# Side-chain substitutions in a minibinder against elongation factor P

The target is elongation factor P.

Target sequence: MKAAMELRQGNVYVKDNTPYLILKADRHQSTSGKKARAAEMKFKIKDLISGKVQEITVLSTDMMNDIILDRAQMQYLYQMDGEYYFMNQETFEQMTLTEDDLGDAVDFLVDEMVIQVLLYEERAVGVELPNTVVREITYTEPGLKGDTIGRATKPATIETGYQLQVPLFCNIGDKIRIDTRTGEYMERAN

Starting binder sequence: MTRDENALAFFDEEMAKADAAEQAIVRRYLDEYRRAGGRMSRAELFRLFKRLLRELPELRRAR

Predicted starting complex, target first:
């Protein structure tokens, strides 16, 4: 249990058996009225079961049932019938995740990739990717010298089928570093 | 728990799930693990287990 003012972005709390992730925390203090009112916290929260995002306002002194989610390092095995199979790196226990569980992570998922799975009561409620990945370009158009059409970048497709913008000097077969948080090209990693 | 203990627990669990034909498959991979003297790296164990899981009937049907 913690007071709402002690919670920050990245903290998780439970209400009505539902875990909520704090995406953003803002503090508001009103001085209107006869005396200063208790400060309020405005939280942008995500229901980790439904995926619904909403905003709430609570008193900074309201008690919240904060928790620390368990984390498991999971290594990707294969995909079968829309389900993605992972193995715990330490225990070798298996876990299945759906596309909904993975979200945008599927854009970067390759054989043997390791991700963190966030767990609430042994249920997967989120995933965290490495901050960067290195992937191979499998398709892009030739980059022309002298900026043929006034652009600085061109679309490229990586081995997972994900498409992103890359510099014109990138070619099929190049390995590139991608920021998994933005999905954007960082550098060539040949 | 040690990596060896976790690996043996994996084999025990897969053996418990398996029918007679699948048990022969699991046994072959357990023998491979034992011939390595329990000295597989985490990466080697992952690949061993992945090969085993690919031989089980459910994975073969998924191809």
């Amino acid at each position: 249990m913690k007071a709402a003012m002690e919670l920050r972005q990245g903290n998780v709390y439970v209400k009505d058996n539902t875990p909520y992730l704090i995406l953003k925390a803002d503090r508001h203090q009103s001085t209107s009225g006869k005396k200063a009112r208790a400060a309020e916290m405005k939280f942008k929260i995500k229901d980790l079961i439904s995926g619904k995002v909403q905003e709430i306002t609570v008193l900074s002194t309201d008690m919240m049932n904060d928790i620390i989610l368990d984390r498991a390092q999971m290594q990707y095995l294969y995909q079968m019938d829309g389900e993605y199979y992972f193995m715990n790196q330490e225990t070798f226990e298996q876990m299945t995740l759906t596309e909904d569980d993975l979200g945008d992570a599927v854009d970067f998922l390759v054989d043997e990739m390791v991700i963190q799975v966030l767990l609430y009561e042994e249920r997967a409620v989120g995933v965290e990717l490495p901050n960067t990945v290195v992937r191979e370009i499998t398709y892009t158009e030739p980059g022309l010298k002298g900026d043929t059409i006034g652009r600085a970048t061109k679309p490229a497709t990586i081995e997972t089928g994900y498409q992103l913008q890359v510099p014109l000097f990138c070619n099929i077969g190049d390995k590139i570093r991608i920021d998994t948080r933005t999905g954007e090209y960082m550098e060539r990693a040949n | 728990m040690t990596r060896d203990e976790n690996a043996l627990a994996f084999f025990d669990e897969e053996m418990a799930k398996a029918d007679a034909a699948e048990q022969a498959i699991v046994r072959r991979y357990l023998d491979e693990y034992r011939r390595a003297g329990g000295r597989m790296s985490r990466a080697e164990l992952f690949r061993l287990f992945k090969r085993l899981l690919r031989e089980l009937p459910e994975l073969r049907r998924a191809r």

All structures and binding outcomes here are computational predictions, and none has been measured.

## K50I

The starting binder is the first template, the design that is edited and used for comparison. Its K50, on helix 3, lies against target L77, hydrogen-bonds to that residue's backbone and forms a salt bridge with target D111.

Substituting isoleucine is predicted to diminish binding sharply, and no reliable complex emerges. Isoleucine can make neither polar interaction, which probably explains the loss. The template keeps K50.

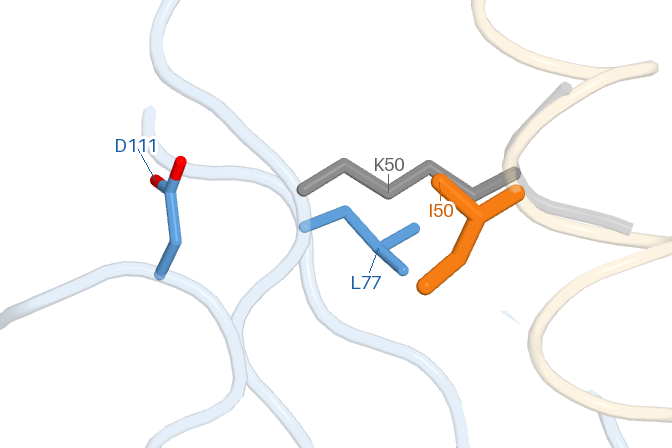
K50I beside target L77 and D111, with the old side chain in gray, the new one in orange and target residues in blue. The close-ups each come from a single predicted structure, whose polar contacts are dashed; the text follows the consensus of the predictions, so the two can differ.

## F10Y

On helix 1, the binder's F10 rests against target M87 and F92. Tyrosine adds a hydroxyl to its ring.

Computed binding goes down, so F10 stays. Y10 still meets F92 but leaves M87, and it hydrogen-bonds to target Q94 while the binder's E14 loses its own bond there. The design seems to swap one hydrogen bond for another at the cost of nonpolar contact.

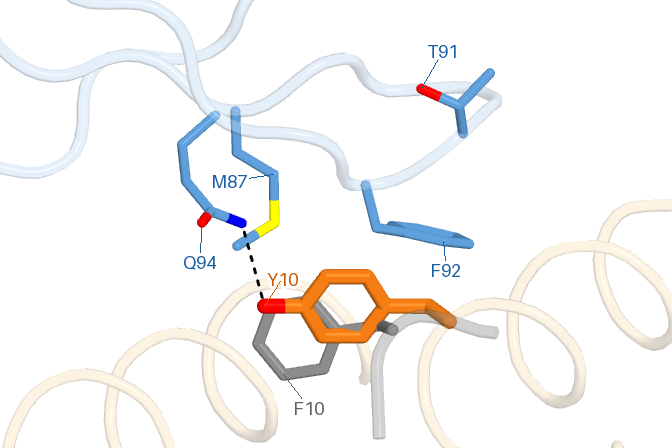
F10Y with target M87, T91, F92 and Q94.

## F49A and L59F

This design changes two residues on helix 3: F49, which contacts target M87 and F92, and L59, which has no lasting contact with the target.

Predicted affinity is far lower, and the binder has no clear placement. Removing the ring at 49 is the likelier cause, although the pair cannot be separated. Neither is kept.

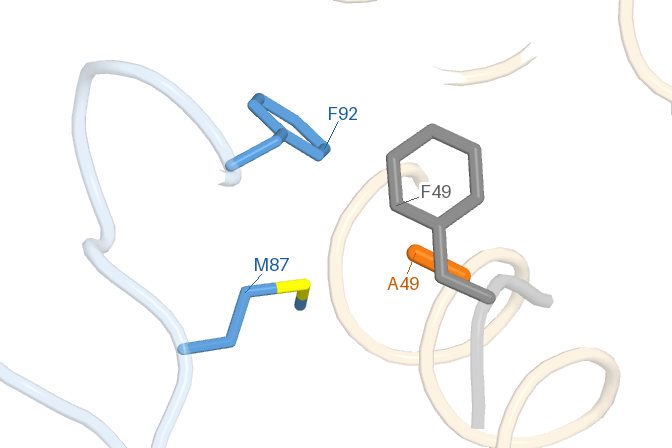
F49A next to target M87 and F92.

## F46Q

The binder's F46 sits on helix 3 among target Q75, L77, M87 and E112. Glutamine replaces its ring with a polar amide.

Computed binding falls steeply, leaving no trustworthy model of the complex. An amide is probably poor cover for this partly nonpolar surface. The template is unchanged.

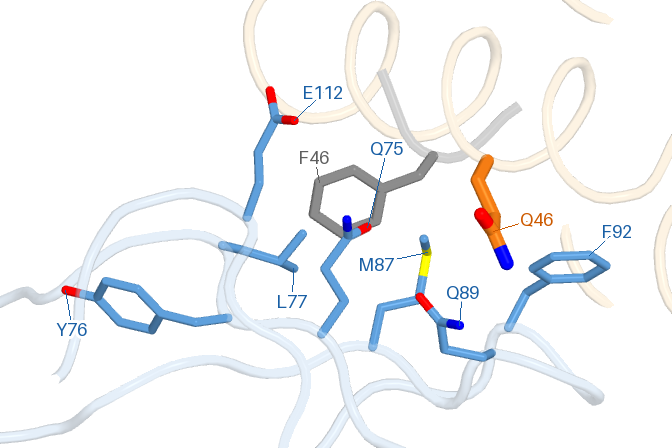
F46Q among target residues including Q75, L77, M87 and E112.

## P57N

Farther along helix 3, P57 makes no consistent contact with the target. Here it becomes asparagine.

The substitution is predicted to boost binding, and this design becomes the template. N57 hydrogen-bonds to target Y78 and touches M80, while the binder's L53 also gains contact with Y78. The wider interface probably accounts for the gain, and removing proline may also ease the helix.

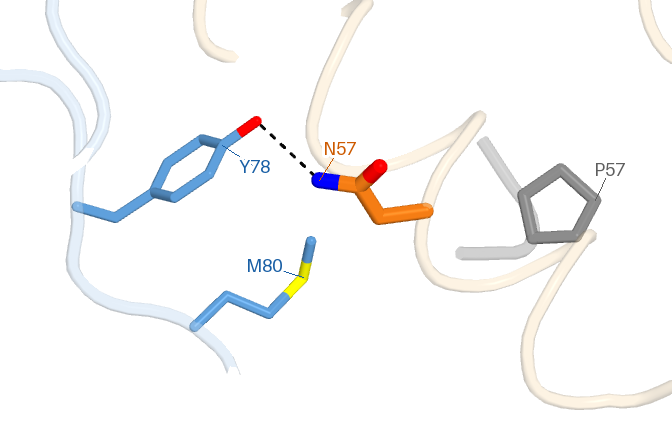
P57N with target Y78 and M80.

## N6F and L53A

On helix 1, N6 hydrogen-bonds to the backbone of target E90 and touches T91 and F92. On helix 3, L53 meets target L77, Y78 and Q94. They become phenylalanine and alanine, respectively.

Predicted affinity is much lower, with no dependable bound arrangement, and both are dropped. The lost hydrogen bond, the lost leucine packing or both could be responsible.

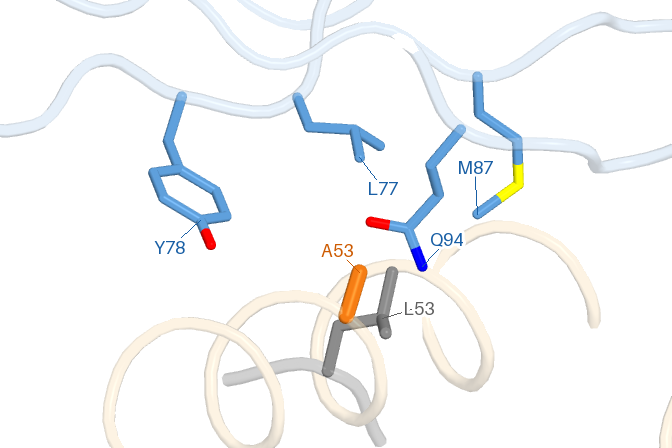
L53A near target L77, Y78, M87 and Q94.

## R54M

The template's R54, on helix 3, leans against target Y78. Methionine offers a similarly flexible chain without the charge.

Computed binding goes up, and M54 joins the template. It touches the same tyrosine, so the contacts alone do not explain the gain. A neutral, nonpolar chain may simply suit that ring better.

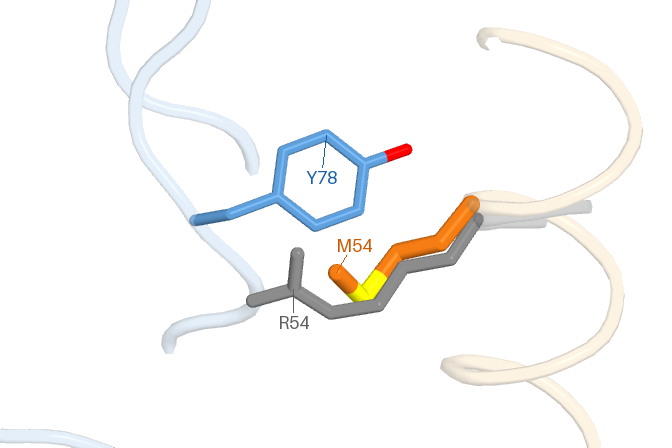
R54M beside target Y78.

## M54F

The binder's new M54, in contact with target Y78, is next changed to phenylalanine.

This is predicted to diminish binding greatly, so M54 remains. F54 touches target Y78 and M80 and makes a backbone hydrogen bond to Y78. On helix 1, however, R3 and N6 lose target F92, and F10 loses target M87. The rigid ring may shift the binder, gaining local contacts at the expense of distant ones.

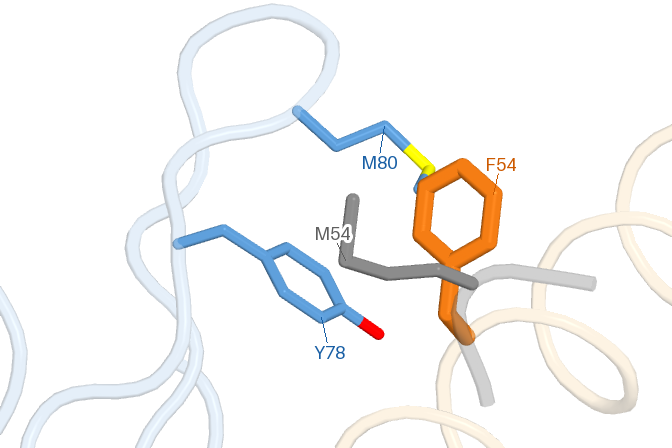
M54F with target Y78 and M80.

## F46I and R61K

Both substitutions lie on helix 3, where F46 contacts target Q75, L77, M87 and E112, and R61 only grazes target M80.

Predicted affinity is higher, and both enter the template. I46 retains target Q75 and M87 and trades L77 and E112 for Q89 and F92, while K61 has no stable contact. Isoleucine, unlike the earlier glutamine, keeps position 46 nonpolar, which plausibly suits M87 and F92. Still, neither substitution can be credited alone.

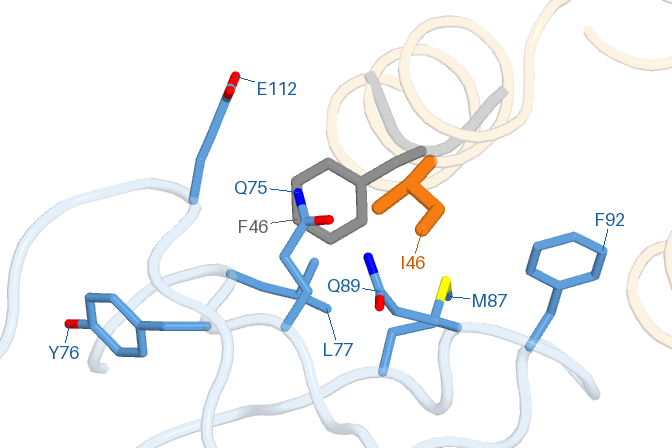
F46I among target residues including Q75, M87, Q89 and F92.

## L45Y

The binder's L45, on helix 3, sits against target F92. Tyrosine puts a larger, aromatic side chain there.

Computed binding drops a long way, and the binder's position becomes uncertain. There may be too little room for a ring beside F92. L45 is retained.

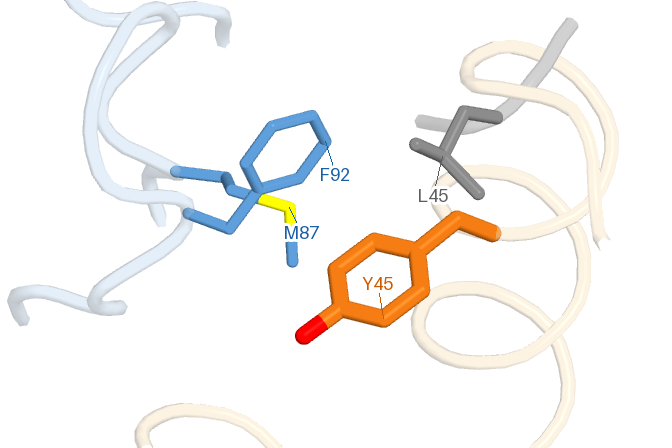
L45Y near target M87 and F92.

## R42Y and I46N

On helix 3, R42 lies along target Q89 and hydrogen-bonds to its backbone, while I46 touches target Q75, M87, Q89 and F92. They become tyrosine and asparagine.

Together they are predicted to diminish binding severely, and neither is kept. Y42 merely brushes target Q89 and F92, and N46 holds only M87. The binder's R47 also loses its salt bridge to target E112, though K50 gains one. A polar residue at 46 may hurt as glutamine did, but the missing hydrogen bond at 42 could matter too.

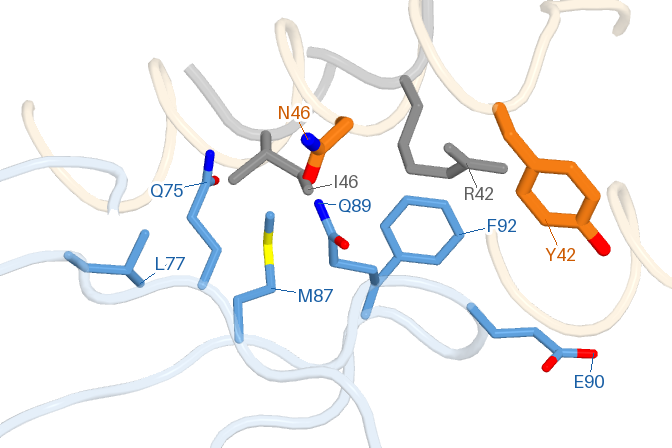
R42Y and I46N with target residues including Q75, M87, Q89 and F92.

## L53N

In the current template, L53 contacts target Y78 and Q94. Asparagine is similar in size but polar.

Predicted affinity is far lower, so leucine stays. N53 hydrogen-bonds to Q94 but no longer reaches Y78. Meanwhile the binder's E14 loses its bond to Q94, and F10 loses target M87. As with F10Y, a new partner for Q94 appears to displace the existing one and cost packing.

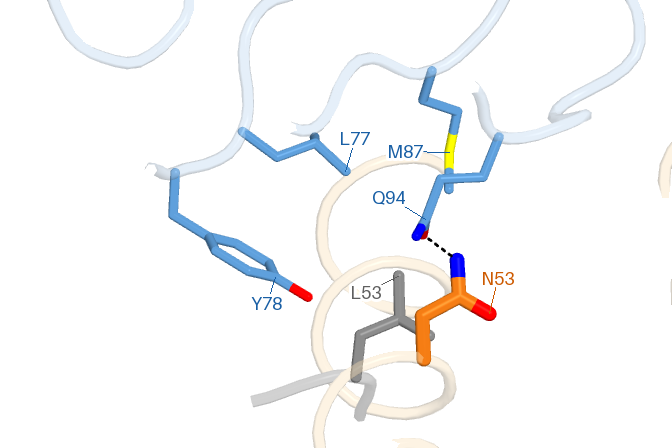
L53N beside target L77, Y78, M87 and Q94.

## F49W

This design enlarges the binder's F49, which lies against target M87 and F92, to tryptophan.

Computed binding goes down sharply, and no convincing complex forms in the model. Being aromatic is apparently not enough, and the larger ring system may not fit. F49 stays.

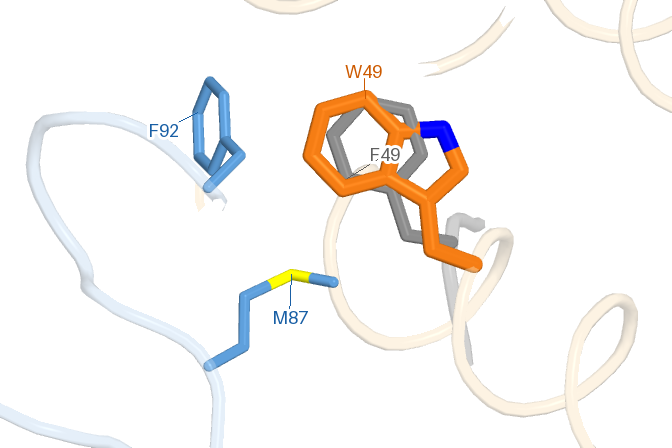
F49W with target M87 and F92.

## R42V

Valine replaces the binder's R42, whose side chain contacts target Q89 and bonds to its backbone.

Predicted affinity is much lower, and the binding mode is unresolved. Valine is short and its side chain cannot donate a hydrogen bond, which suggests that arginine's reach and polar tip matter. The template retains R42.

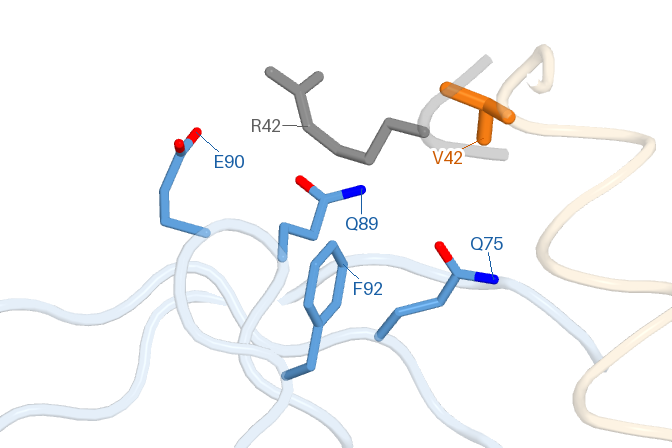
R42V, overlaid on the template's pose, with target Q75, Q89, E90 and F92.

## F49L

The binder's F49 now becomes leucine, a smaller nonpolar partner for target M87 and F92.

The change is predicted to diminish binding strongly and gives no reliable placement, so it is dropped. Taken with tryptophan, this suggests that the site needs phenylalanine's particular size and flat shape.

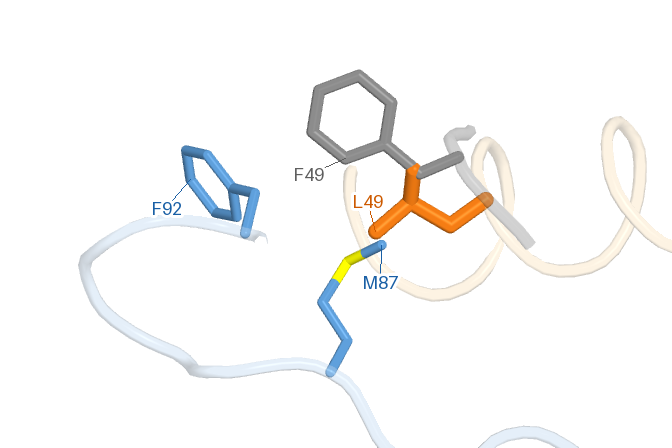
F49L, overlaid on the template's pose, beside target M87 and F92.

## L45F

Phenylalanine replaces the binder's L45 next to target F92, supplying a ring without tyrosine's hydroxyl.

Computed binding falls heavily, with no well-defined complex, and L45 stays. Since both aromatic substitutions fare poorly, ring bulk is a likelier problem than the hydroxyl.

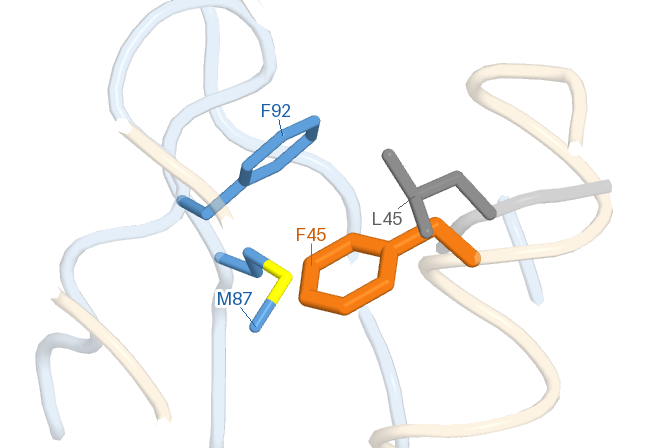
L45F next to target M87 and F92.

## N6E and F10R

This design places charges on helix 1. N6 bonds to the backbone of target E90 and touches T91 and F92, while F10 covers target M87 and F92.

Predicted affinity is far lower, the binder cannot be placed with confidence, and neither substitution is kept. Glutamate cannot donate asparagine's hydrogen bond, and arginine brings charge to a nonpolar patch. Either or both may be responsible.

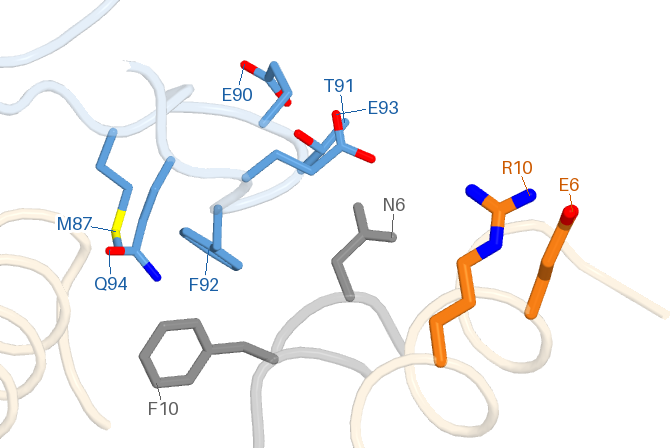
N6E and F10R, overlaid on the template's pose, with target residues including M87, E90, T91 and F92.

## The final design

The best design carries F46I, R54M, P57N and R61K. Its predicted affinity is far higher than the starting binder's, and its interface is modelled with confidence.

Final sequence: MTRDENALAFFDEEMAKADAAEQAIVRRYLDEYRRAGGRMSRAELIRLFKRLLMELNELRKAR

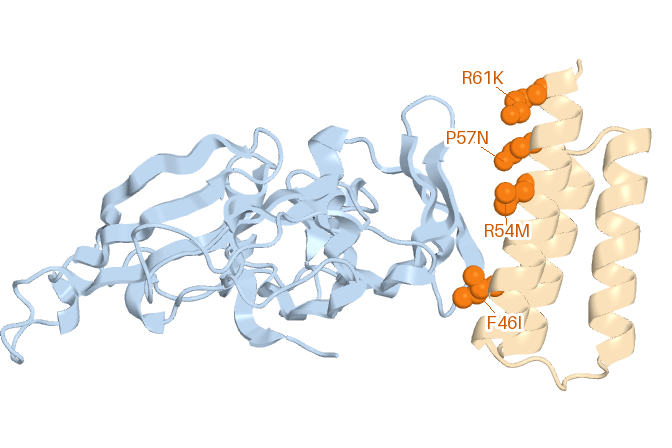
The final complex, with the target in pale blue, the binder in pale orange and the side chains that differ from the start as orange spheres.

## What this target wants from a binder

The predictions favor closely fitted nonpolar side chains over target M87 and F92: phenylalanine at binder positions 10 and 49, leucine at 45 and a hydrophobic residue such as isoleucine at 46. Around target Y78 and M80, they favor leucine at 53, flexible methionine at 54 and a hydrogen-bonding asparagine at 57.

Polar contacts frame this core. The binder's N6, R42 and K50 bond to the backbone of target E90, Q89 and L77, respectively. Binder E14 pairs with target Q94, and binder R47 with target E112, although neither position is varied here.

The predictions argue against rings at 45 or 54, resizing F49, polar groups at 10, 46 or 53, and short nonpolar replacements for R42 or K50. They also disfavor designs that gain a hydrogen bond while giving up packing over target M87 and F92.